# Nanobody mutations against an anthranilate synthase component I family protein

The nanobody covered a small sheet and its flanking loops on an anthranilate synthase component I family protein from Microbacteriaceae, possibly a single domain of it. This surface offered hydrophobic side chains, exposed backbone and several charges. Every structure and binding effect here was predicted by computation, with no experimental measurement.

Target: MHYSHQAQLSEITGLPVLGESSVTFWTSNAPHIIAARDDAGWSLLESTGSLVGEFVSDNGGFTIVSDDGDAVERFDNWRSAVRHILRRGLRAA

Starting nanobody: DVQLVESGGGLVQPGGSLRLSCAASESIFRRSAMAWYRQGPGEQRELVAVIVNKNFTKYADSVKGRFTISRDNAKNMVYLLMSNLRPEDTAVYYCNRGDRPPWGQGTQVTVSS

Structure prediction before any mutation:
Amino acid sequence: MHYSHQAQLSEITGLPVLGESSVTFWTSNAPHIIAARDDAGWSLLESTGSLVGEFVSDNGGFTIVSDDGDAVERFDNWRSAVRHILRRGLRAA
Amino acid sequence: DVQLVESGGGLVQPGGSLRLSCAASESIFRRSAMAWYRQGPGEQRELVAVIVNKNFTKYADSVKGRFTISRDNAKNMVYLLMSNLRPEDTAVYYCNRGDRPPWGQGTQVTVSS
């Protein structure tokens, strides 16, 4: 698996910018994709295209909105927002 | 306060084409990847296509090469161009921001063999 090291979220150095390639990282044995939606927003998808969650940059931080209509949650860094979205999906299952 | 309105469905013969439209509220449209789902008789709702932006689209294998998703940010519209339709494409089609409430009424597509 020399070239196919399954990049973990911690190994991704930055978010994709609009117009550039999406970023793929692996959780367990499943690839996930972060794609720029606009200048300040990103979508987190499963490799199938299923939307897992979305987050936006907001005054130096990152914000997500819960699907259950819970309070808007804010994070200092984007990896924490992504991890929260992924954890939310696992608990819902 | 969230509005998703699907339209453009109808009865069509196999091999035909339809273009579905989805009007979404400004707040939903600008901040979300948009997708089309469908639900056939007695079936679970399934993802058909997703669009994040003009350079990022993905399709279910069953529709790849036949369906095209697009969005018009100026009009807050999402479209699904369906070509070479088959009887198994018969379903109610919904647009949504990620398989979560609220859902619109959907638009019925019937492909008569």

Numbering runs sequentially along each chain, with no antibody scheme. Target residues are labelled as such, and all others belong to the nanobody.

At the start, CDR2 laid Val50, Val52 and Phe56 on a hydrophobic patch around target Leu45, while Asn53 hydrogen-bonded to the backbone of target Ala36. In CDR1, Ser32 and the Ala33 backbone bonded to target Glu54. In CDR3, Arg100 paired with target Asp67. This design served as the first running best.

## Variant 1

Ser32Ile + Asn53Val + Phe56Tyr was expected to reduce affinity sharply. No reliable binding pose emerged. Isoleucine and valine cannot make the side-chain hydrogen bonds that Ser32 gave target Glu54 and Asn53 gave target Ala36. Tyrosine also brought a hydroxyl to the mostly nonpolar site of Phe56. Any of these could have been responsible.

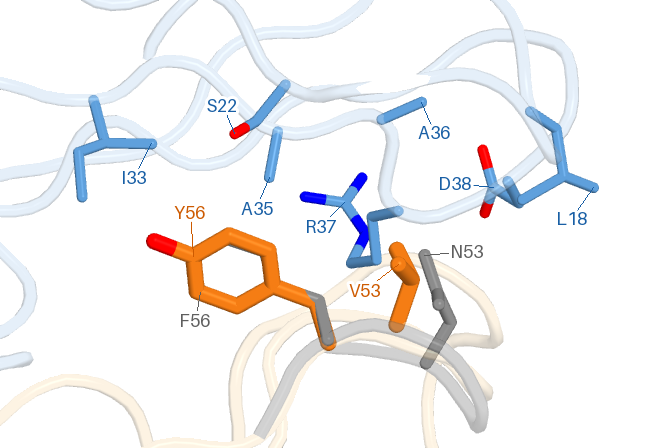
Phe56Tyr and Asn53Val overlaid on the earlier pose near target Ile33, Ala35 and Ala36, with old side chains gray, new ones orange and target residues blue. These views use one predicted model apiece and draw its polar contacts as dashes; the text follows the consensus of the predictions, so the two can differ.

## Variant 2

With Arg31Ser + Val50Thr + Thr57Lys, predicted binding improved, giving a new running best. Arg31 had bonded through its backbone to target Arg37 but held two positive charges close together. Serine only grazed that loop, probably relieving repulsion. Thr50, shaped like valine, kept its packing on target Gly49 and added a hydrogen bond to that backbone, though contact with target Leu45 went.

Position 57 made no lasting contact before or after. Elsewhere, Arg97 in CDR3 gained salt bridges to target Glu54 and Asp67, framework Leu47 reached target Ser50, and Lys58 left target Gly49. The credit could not be divided among the mutations.

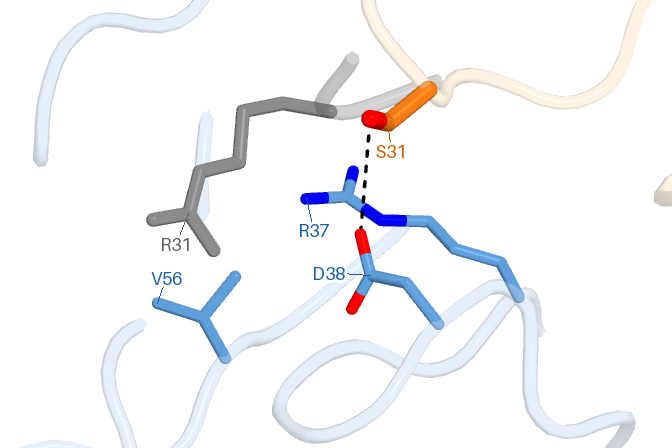
Arg31Ser beside target Arg37 and Asp38.

## Variant 3

For Thr50Ser + Val52Trp + Arg97Tyr, predicted binding fell steeply, and the nanobody could not be placed with confidence. Tryptophan may have been too large where Val52 met target Ala35 and Arg37. Tyrosine removed the charge behind Arg97's salt bridges, while serine kept Thr50's hydroxyl but lost its methyl group.

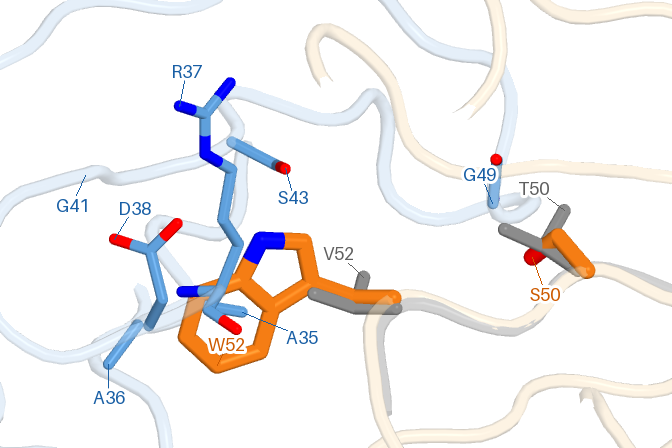
Val52Trp and Thr50Ser overlaid on the earlier pose near target Ala35, Arg37 and Gly49.

## Variant 4

Ser31Asn + Pro101Lys was expected to enhance affinity and became the running best. Asn31 restored the backbone hydrogen bond to target Arg37 without restoring the positive charge, a plausible source of the gain. Lys58 also settled back on target Gly49. Position 101 in CDR3 made no stable contact either way, though an indirect effect remained possible.

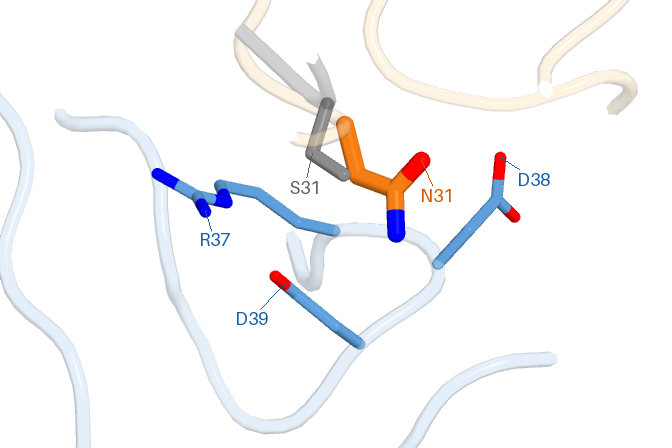
Ser31Asn beside target Arg37, Asp38 and Asp39.

## Variant 5

Asn53Phe + Arg97Met left predicted binding greatly reduced, with no dependable pose. In the running best, Asn53 bonded to the backbone of target Ala36, and Arg97 to that of target Ser66 and Asp67. Neither nonpolar replacement could donate such bonds, which likely weakened both anchors.

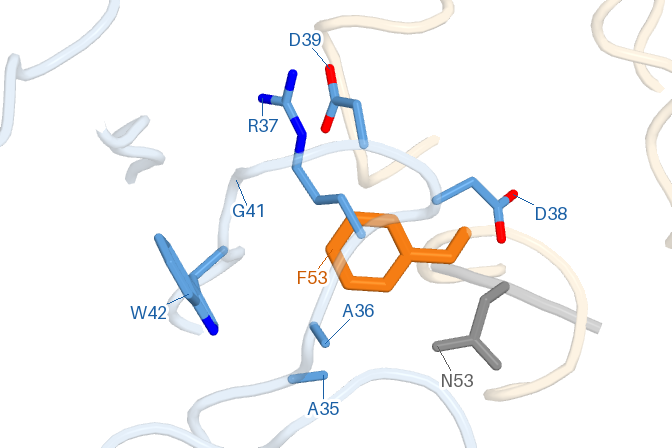
Asn53Phe overlaid on the earlier pose near target Ala36, Arg37 and Asp38.

## Variant 6

Asn31Trp + Val52Ala + Arg97Leu was predicted to cost much of the affinity, and its placement was uncertain. Alanine offered less surface to target Arg37 and Ser43 than Val52 had. Leucine could not reproduce Arg97's hydrogen bonds, and tryptophan may have crowded the loop around target Arg37.

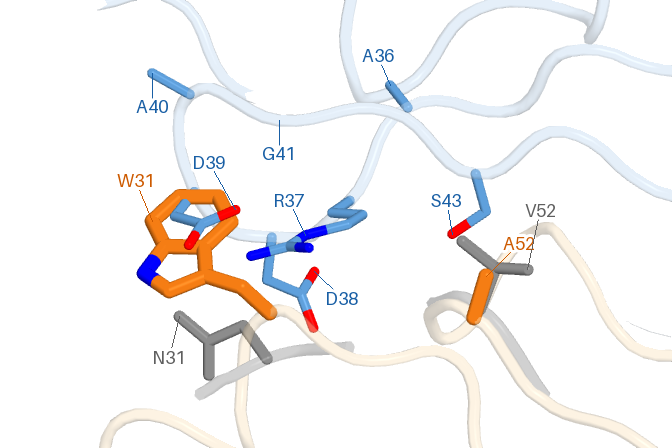
Asn31Trp and Val52Ala overlaid on the earlier pose near target Arg37, Asp39 and Ser43.

## Variant 7

After Asn31Asp + Asn53Tyr + Arg97Val, predicted binding was heavily reduced. No convincing complex formed. Aspartate might seem to suit target Arg37, but target Asp38 and Asp39 follow it and could repel an acid. The Asn53 and Arg97 side chains that bonded to target backbone were lost too, obscuring aspartate's role.

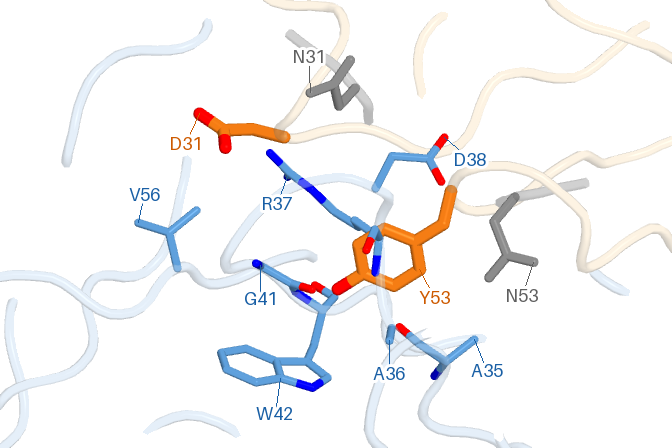
Asn53Tyr and Asn31Asp overlaid on the earlier pose near target Ala36, Arg37 and Asp38.

## Variant 8

The pair Ala33Leu + Asn53Ile was expected to reduce affinity severely and yielded no trustworthy pose. Ala33 had rested on target Leu51 with its backbone bonded to target Glu54, an approach perhaps too close for leucine. Isoleucine removed the amide that bonded to target Ala36, so damage was possible even with Arg97 retained.

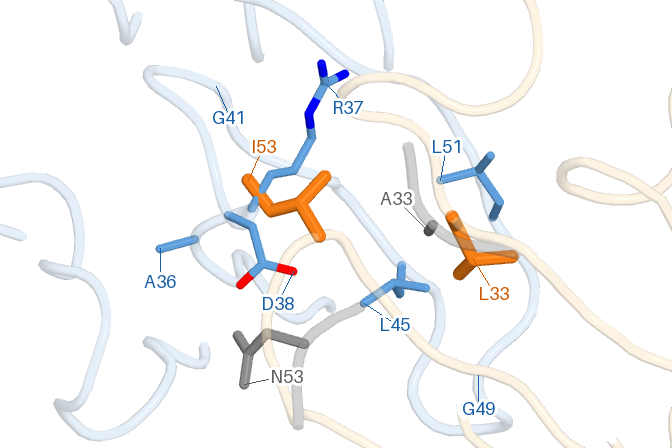
Ala33Leu and Asn53Ile overlaid on the earlier pose near target Leu51 and Ala36.

## Variant 9

Arg30Ile + Ser32Thr + Asn53Asp reduced predicted binding, though less drastically. The nanobody adopted a different pose. Asp53 bonded to the side chain and backbone of target Ser22 instead of target Ala36, and Thr32 lay against target Arg37 instead of bonding to target Glu54. Ile30 touched target Gly19, whereas Arg30 had lacked a regular partner. The new contacts apparently did not repay the old.

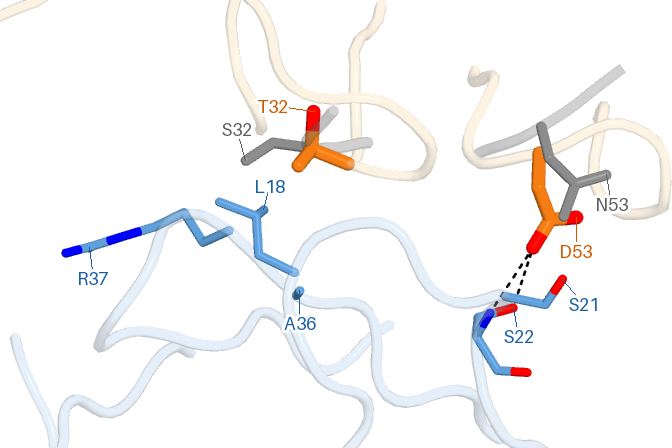
Asn53Asp and Ser32Thr near target Ser22, Ala36 and Arg37, with the old nanobody overlaid on the new pose.

## Variant 10

With Arg30Asn + Val52Ile + Asn55Pro came a large drop in predicted binding and no settled pose. Arg30 had made no lasting contact, and Asn55 only brushed target Gly19. Isoleucine's extra carbon may have fitted poorly against target Arg37 and Ser43, or proline may have distorted CDR2.

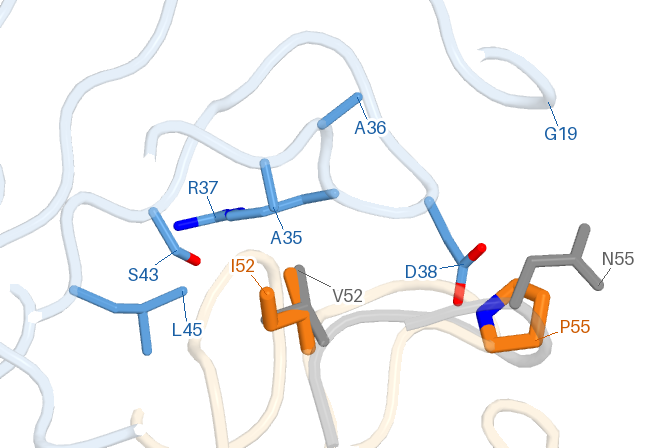
Val52Ile and Asn55Pro overlaid on the earlier pose near target Gly19, Arg37 and Ser43.

## Variant 11

Lys58Thr + Arg97Thr + Arg100His was expected to reduce affinity greatly, and the binding mode was unresolved. Threonine probably lacked the reach of Lys58, which lay along target Ile33, Thr48 and Gly49. Both CDR3 arginines also left the acidic loop, and the mostly neutral histidine was a poor substitute in Arg100's salt bridge to target Asp67.

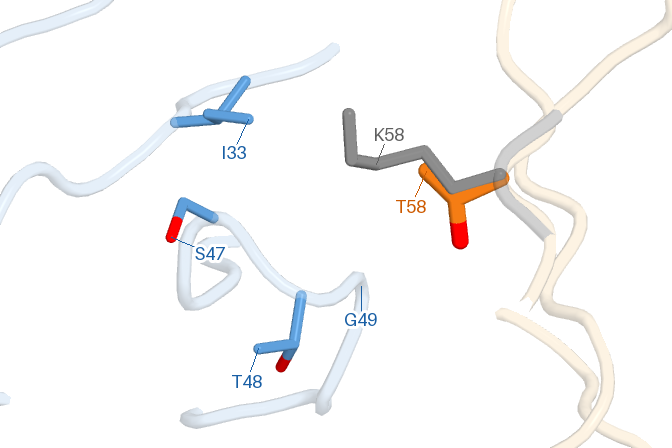
Lys58Thr overlaid on the earlier pose near target Ile33, Thr48 and Gly49.

## Variant 12

For Arg30Gln + Asn31Trp + Arg97Phe, predicted binding was much reduced, without a credible pose. Phenylalanine supplied bulk but none of Arg97's hydrogen bonds to target Ser66 and Asp67. Tryptophan again replaced the compact Asn31 beside target Arg37, while position 30 had no steady contact to lose.

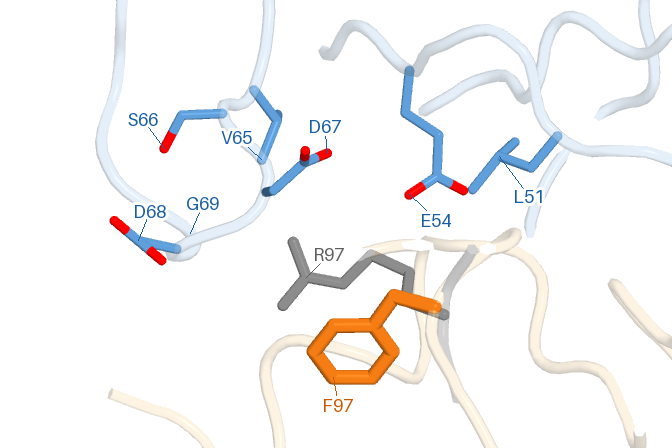
Arg97Phe overlaid on the earlier pose near target Glu54, Ser66 and Asp67.

## Variant 13

Thr50Tyr + Phe56Tyr + Arg97Ile lowered expected affinity by a wide margin and gave no clear placement. Tyrosine probably could not bond to target Gly49 from as close as Thr50 had. At position 56 it added polarity against target Ile33, Ala35 and Leu45, and Arg97's bonds were again forfeited.

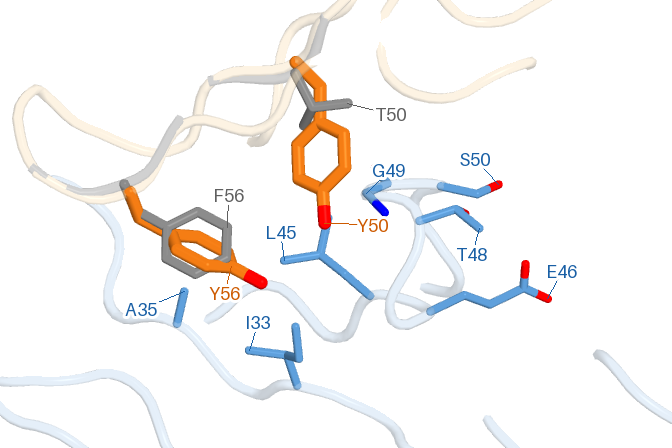
Phe56Tyr and Thr50Tyr overlaid on the earlier pose near target Ile33, Leu45 and Gly49.

## Variant 14

Once Arg30Leu + Asn53Lys + Arg97Leu were introduced, predicted binding dropped sharply and the pose became uncertain. Lysine can donate hydrogen bonds, but it is longer than Asn53 and would bring positive charge near target Arg37. Losing Arg97's grip on the target backbone was an equally plausible cause, more so than changing the unengaged Arg30.

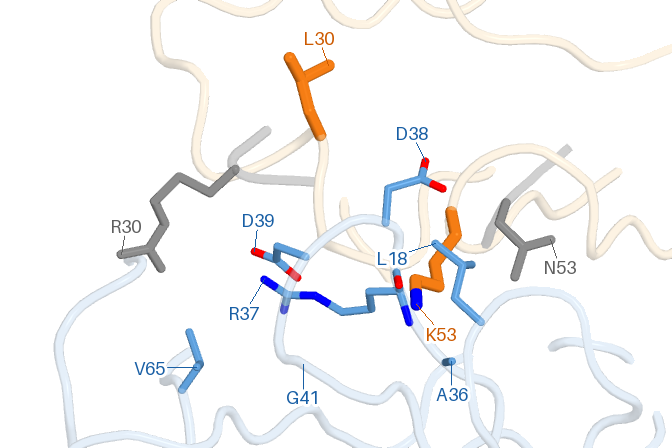
Asn53Lys and Arg30Leu overlaid on the earlier pose near target Leu18, Ala36 and Arg37.

## Variant 15

Ser27Gly + Ser32Arg + Val52Thr was expected to reduce affinity strongly. No pose was well supported. Arginine could in principle pair with target Glu54, but may not have fitted the space Ser32 occupied. Threonine made Val52's packing surface more polar, and glycine may have loosened CDR1 at a position without regular target contact.

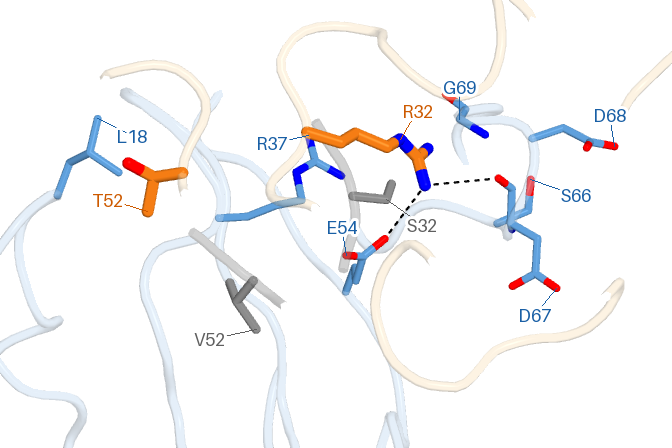
Ser32Arg and Val52Thr with target Arg37, Glu54 and Asp67.

## Variant 16

With Ser27Arg + Val52Pro + Phe56Leu, predicted binding was far weaker, and no reliable complex appeared. Leucine kept the hydrophobicity of Phe56 but not the broad ring spanning target Ser22, Ile33, Ala35 and Leu45. Proline may have bent CDR2 where Val52 packed, while Ser27 had no stable partner.

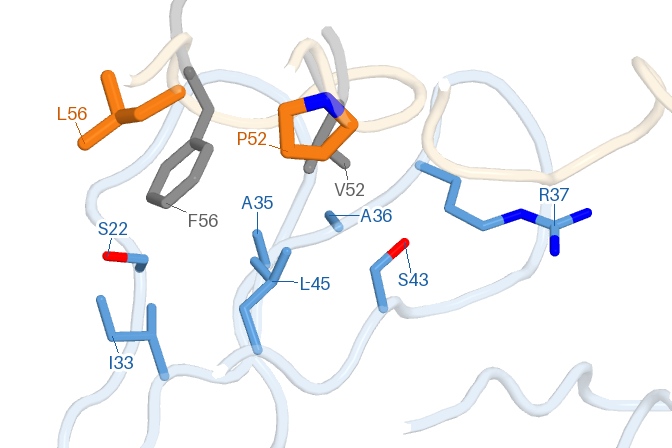
Phe56Leu and Val52Pro overlaid on the earlier pose near target Ile33, Ala35 and Leu45.

## Variant 17

Asn31Tyr + Val52Leu greatly reduced predicted binding. A pose did form this time. Tyr31 leaned on target Arg37 but lost the backbone hydrogen bond, and Leu52 added target Ala35 to valine's contacts. Leu47 gained target Thr48, yet Ala33 lost its bond to target Glu54 and Lys58 left target Gly49. The larger side chains seemed to gain packing at the expense of hydrogen bonds.

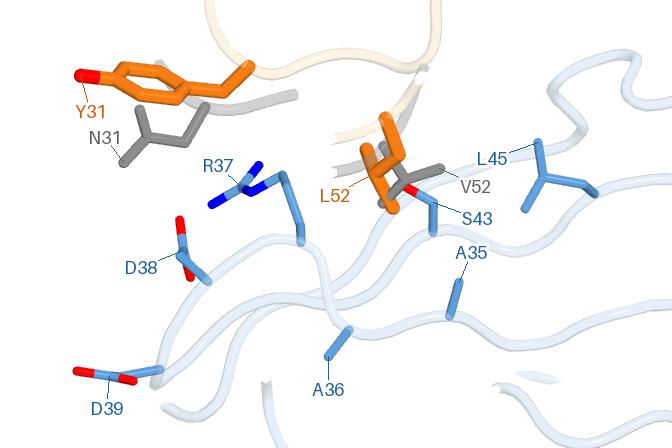
Val52Leu and Asn31Tyr beside target Ala35, Arg37 and Ser43.

## Variant 18

Asn31Asp + Ser32Asn + Arg100Tyr was predicted to reduce affinity steeply, leaving the pose in doubt. Tyrosine removed Arg100's salt bridge to target Asp67, while Asp31 added negative charge facing an already acidic surface. Asparagine may also have been too long to copy Ser32's bond to target Glu54.

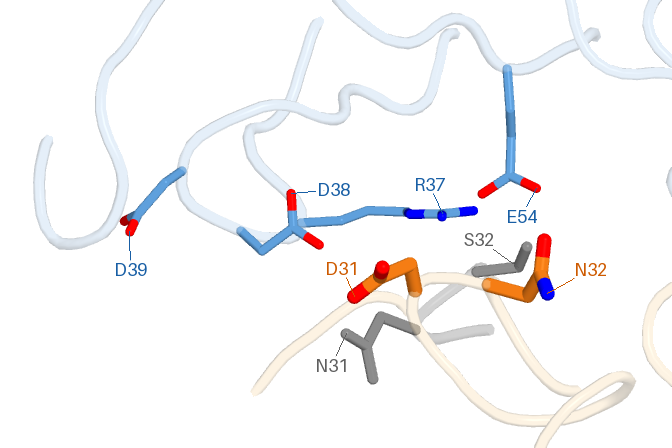
Asn31Asp and Ser32Asn near target Arg37, Asp38 and Glu54.

## Variant 19

Arg30Tyr + Lys54Pro + Asp99Glu improved predicted binding and replaced the running best. These positions, one in each CDR, made no persistent target contact before or after. Lys58 even lost its packing on target Thr48, and Arg100 its salt bridge to target Asp67. The contacts did not explain the gain, although proline might have stiffened CDR2.

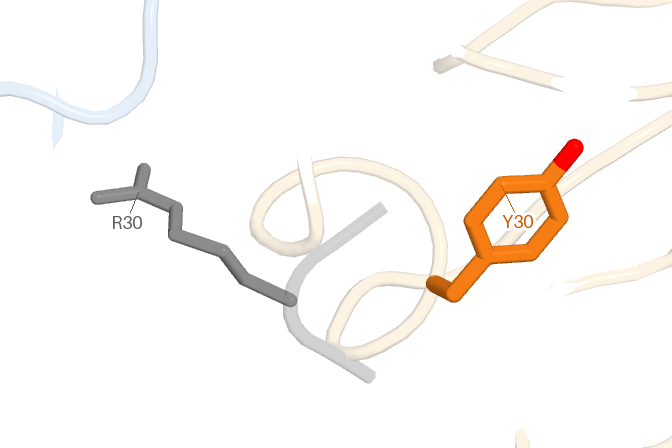
Arg30Tyr, with the old nanobody overlaid on the new pose and no target residue near enough to draw.

## The overall best design

Variant 19 was the overall best, with a confidently modelled interface and much better predicted binding than the start. It carried Arg30Tyr + Arg31Asn + Val50Thr + Lys54Pro + Thr57Lys + Asp99Glu + Pro101Lys.

Final nanobody: DVQLVESGGGLVQPGGSLRLSCAASESIFYNSAMAWYRQGPGEQRELVATIVNPNFKKYADSVKGRFTISRDNAKNMVYLLMSNLRPEDTAVYYCNRGERKPWGQGTQVTVSS

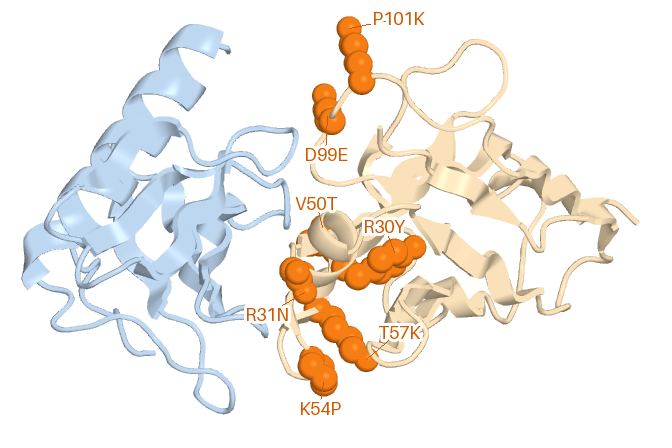
The final complex, with the target pale blue, the nanobody pale orange and side chains that differ from the start as orange spheres.

## What this target wants

The predictions favored a snug hydrophobic center, with Val52 and Phe56 over target Ala35 and Leu45, and a small Ala33 against target Leu51. Around it they favored short, neutral polar residues: Asn31 beside target Arg37, Ser32 at target Glu54, Thr50 on target Gly49 and Asn53 on target Ala36. Leu47 and Lys58 added packing around target Gly49.

The acidic side suited long, positive side chains. In the final model, Arg97 formed a salt bridge with target Glu54 and Arg100 with target Asp68, and both bonded to the backbone of that acidic loop.

The predictions argued against bulk or charge at position 31, bulk at 33 or 50, and replacing Ser32, Val52, Asn53, Phe56 or Arg97. Positions without steady contact, such as 30, 54, 57, 99 and 101, offered more room for change. Because every variant combined mutations, these preferences remained inferences about individual residues.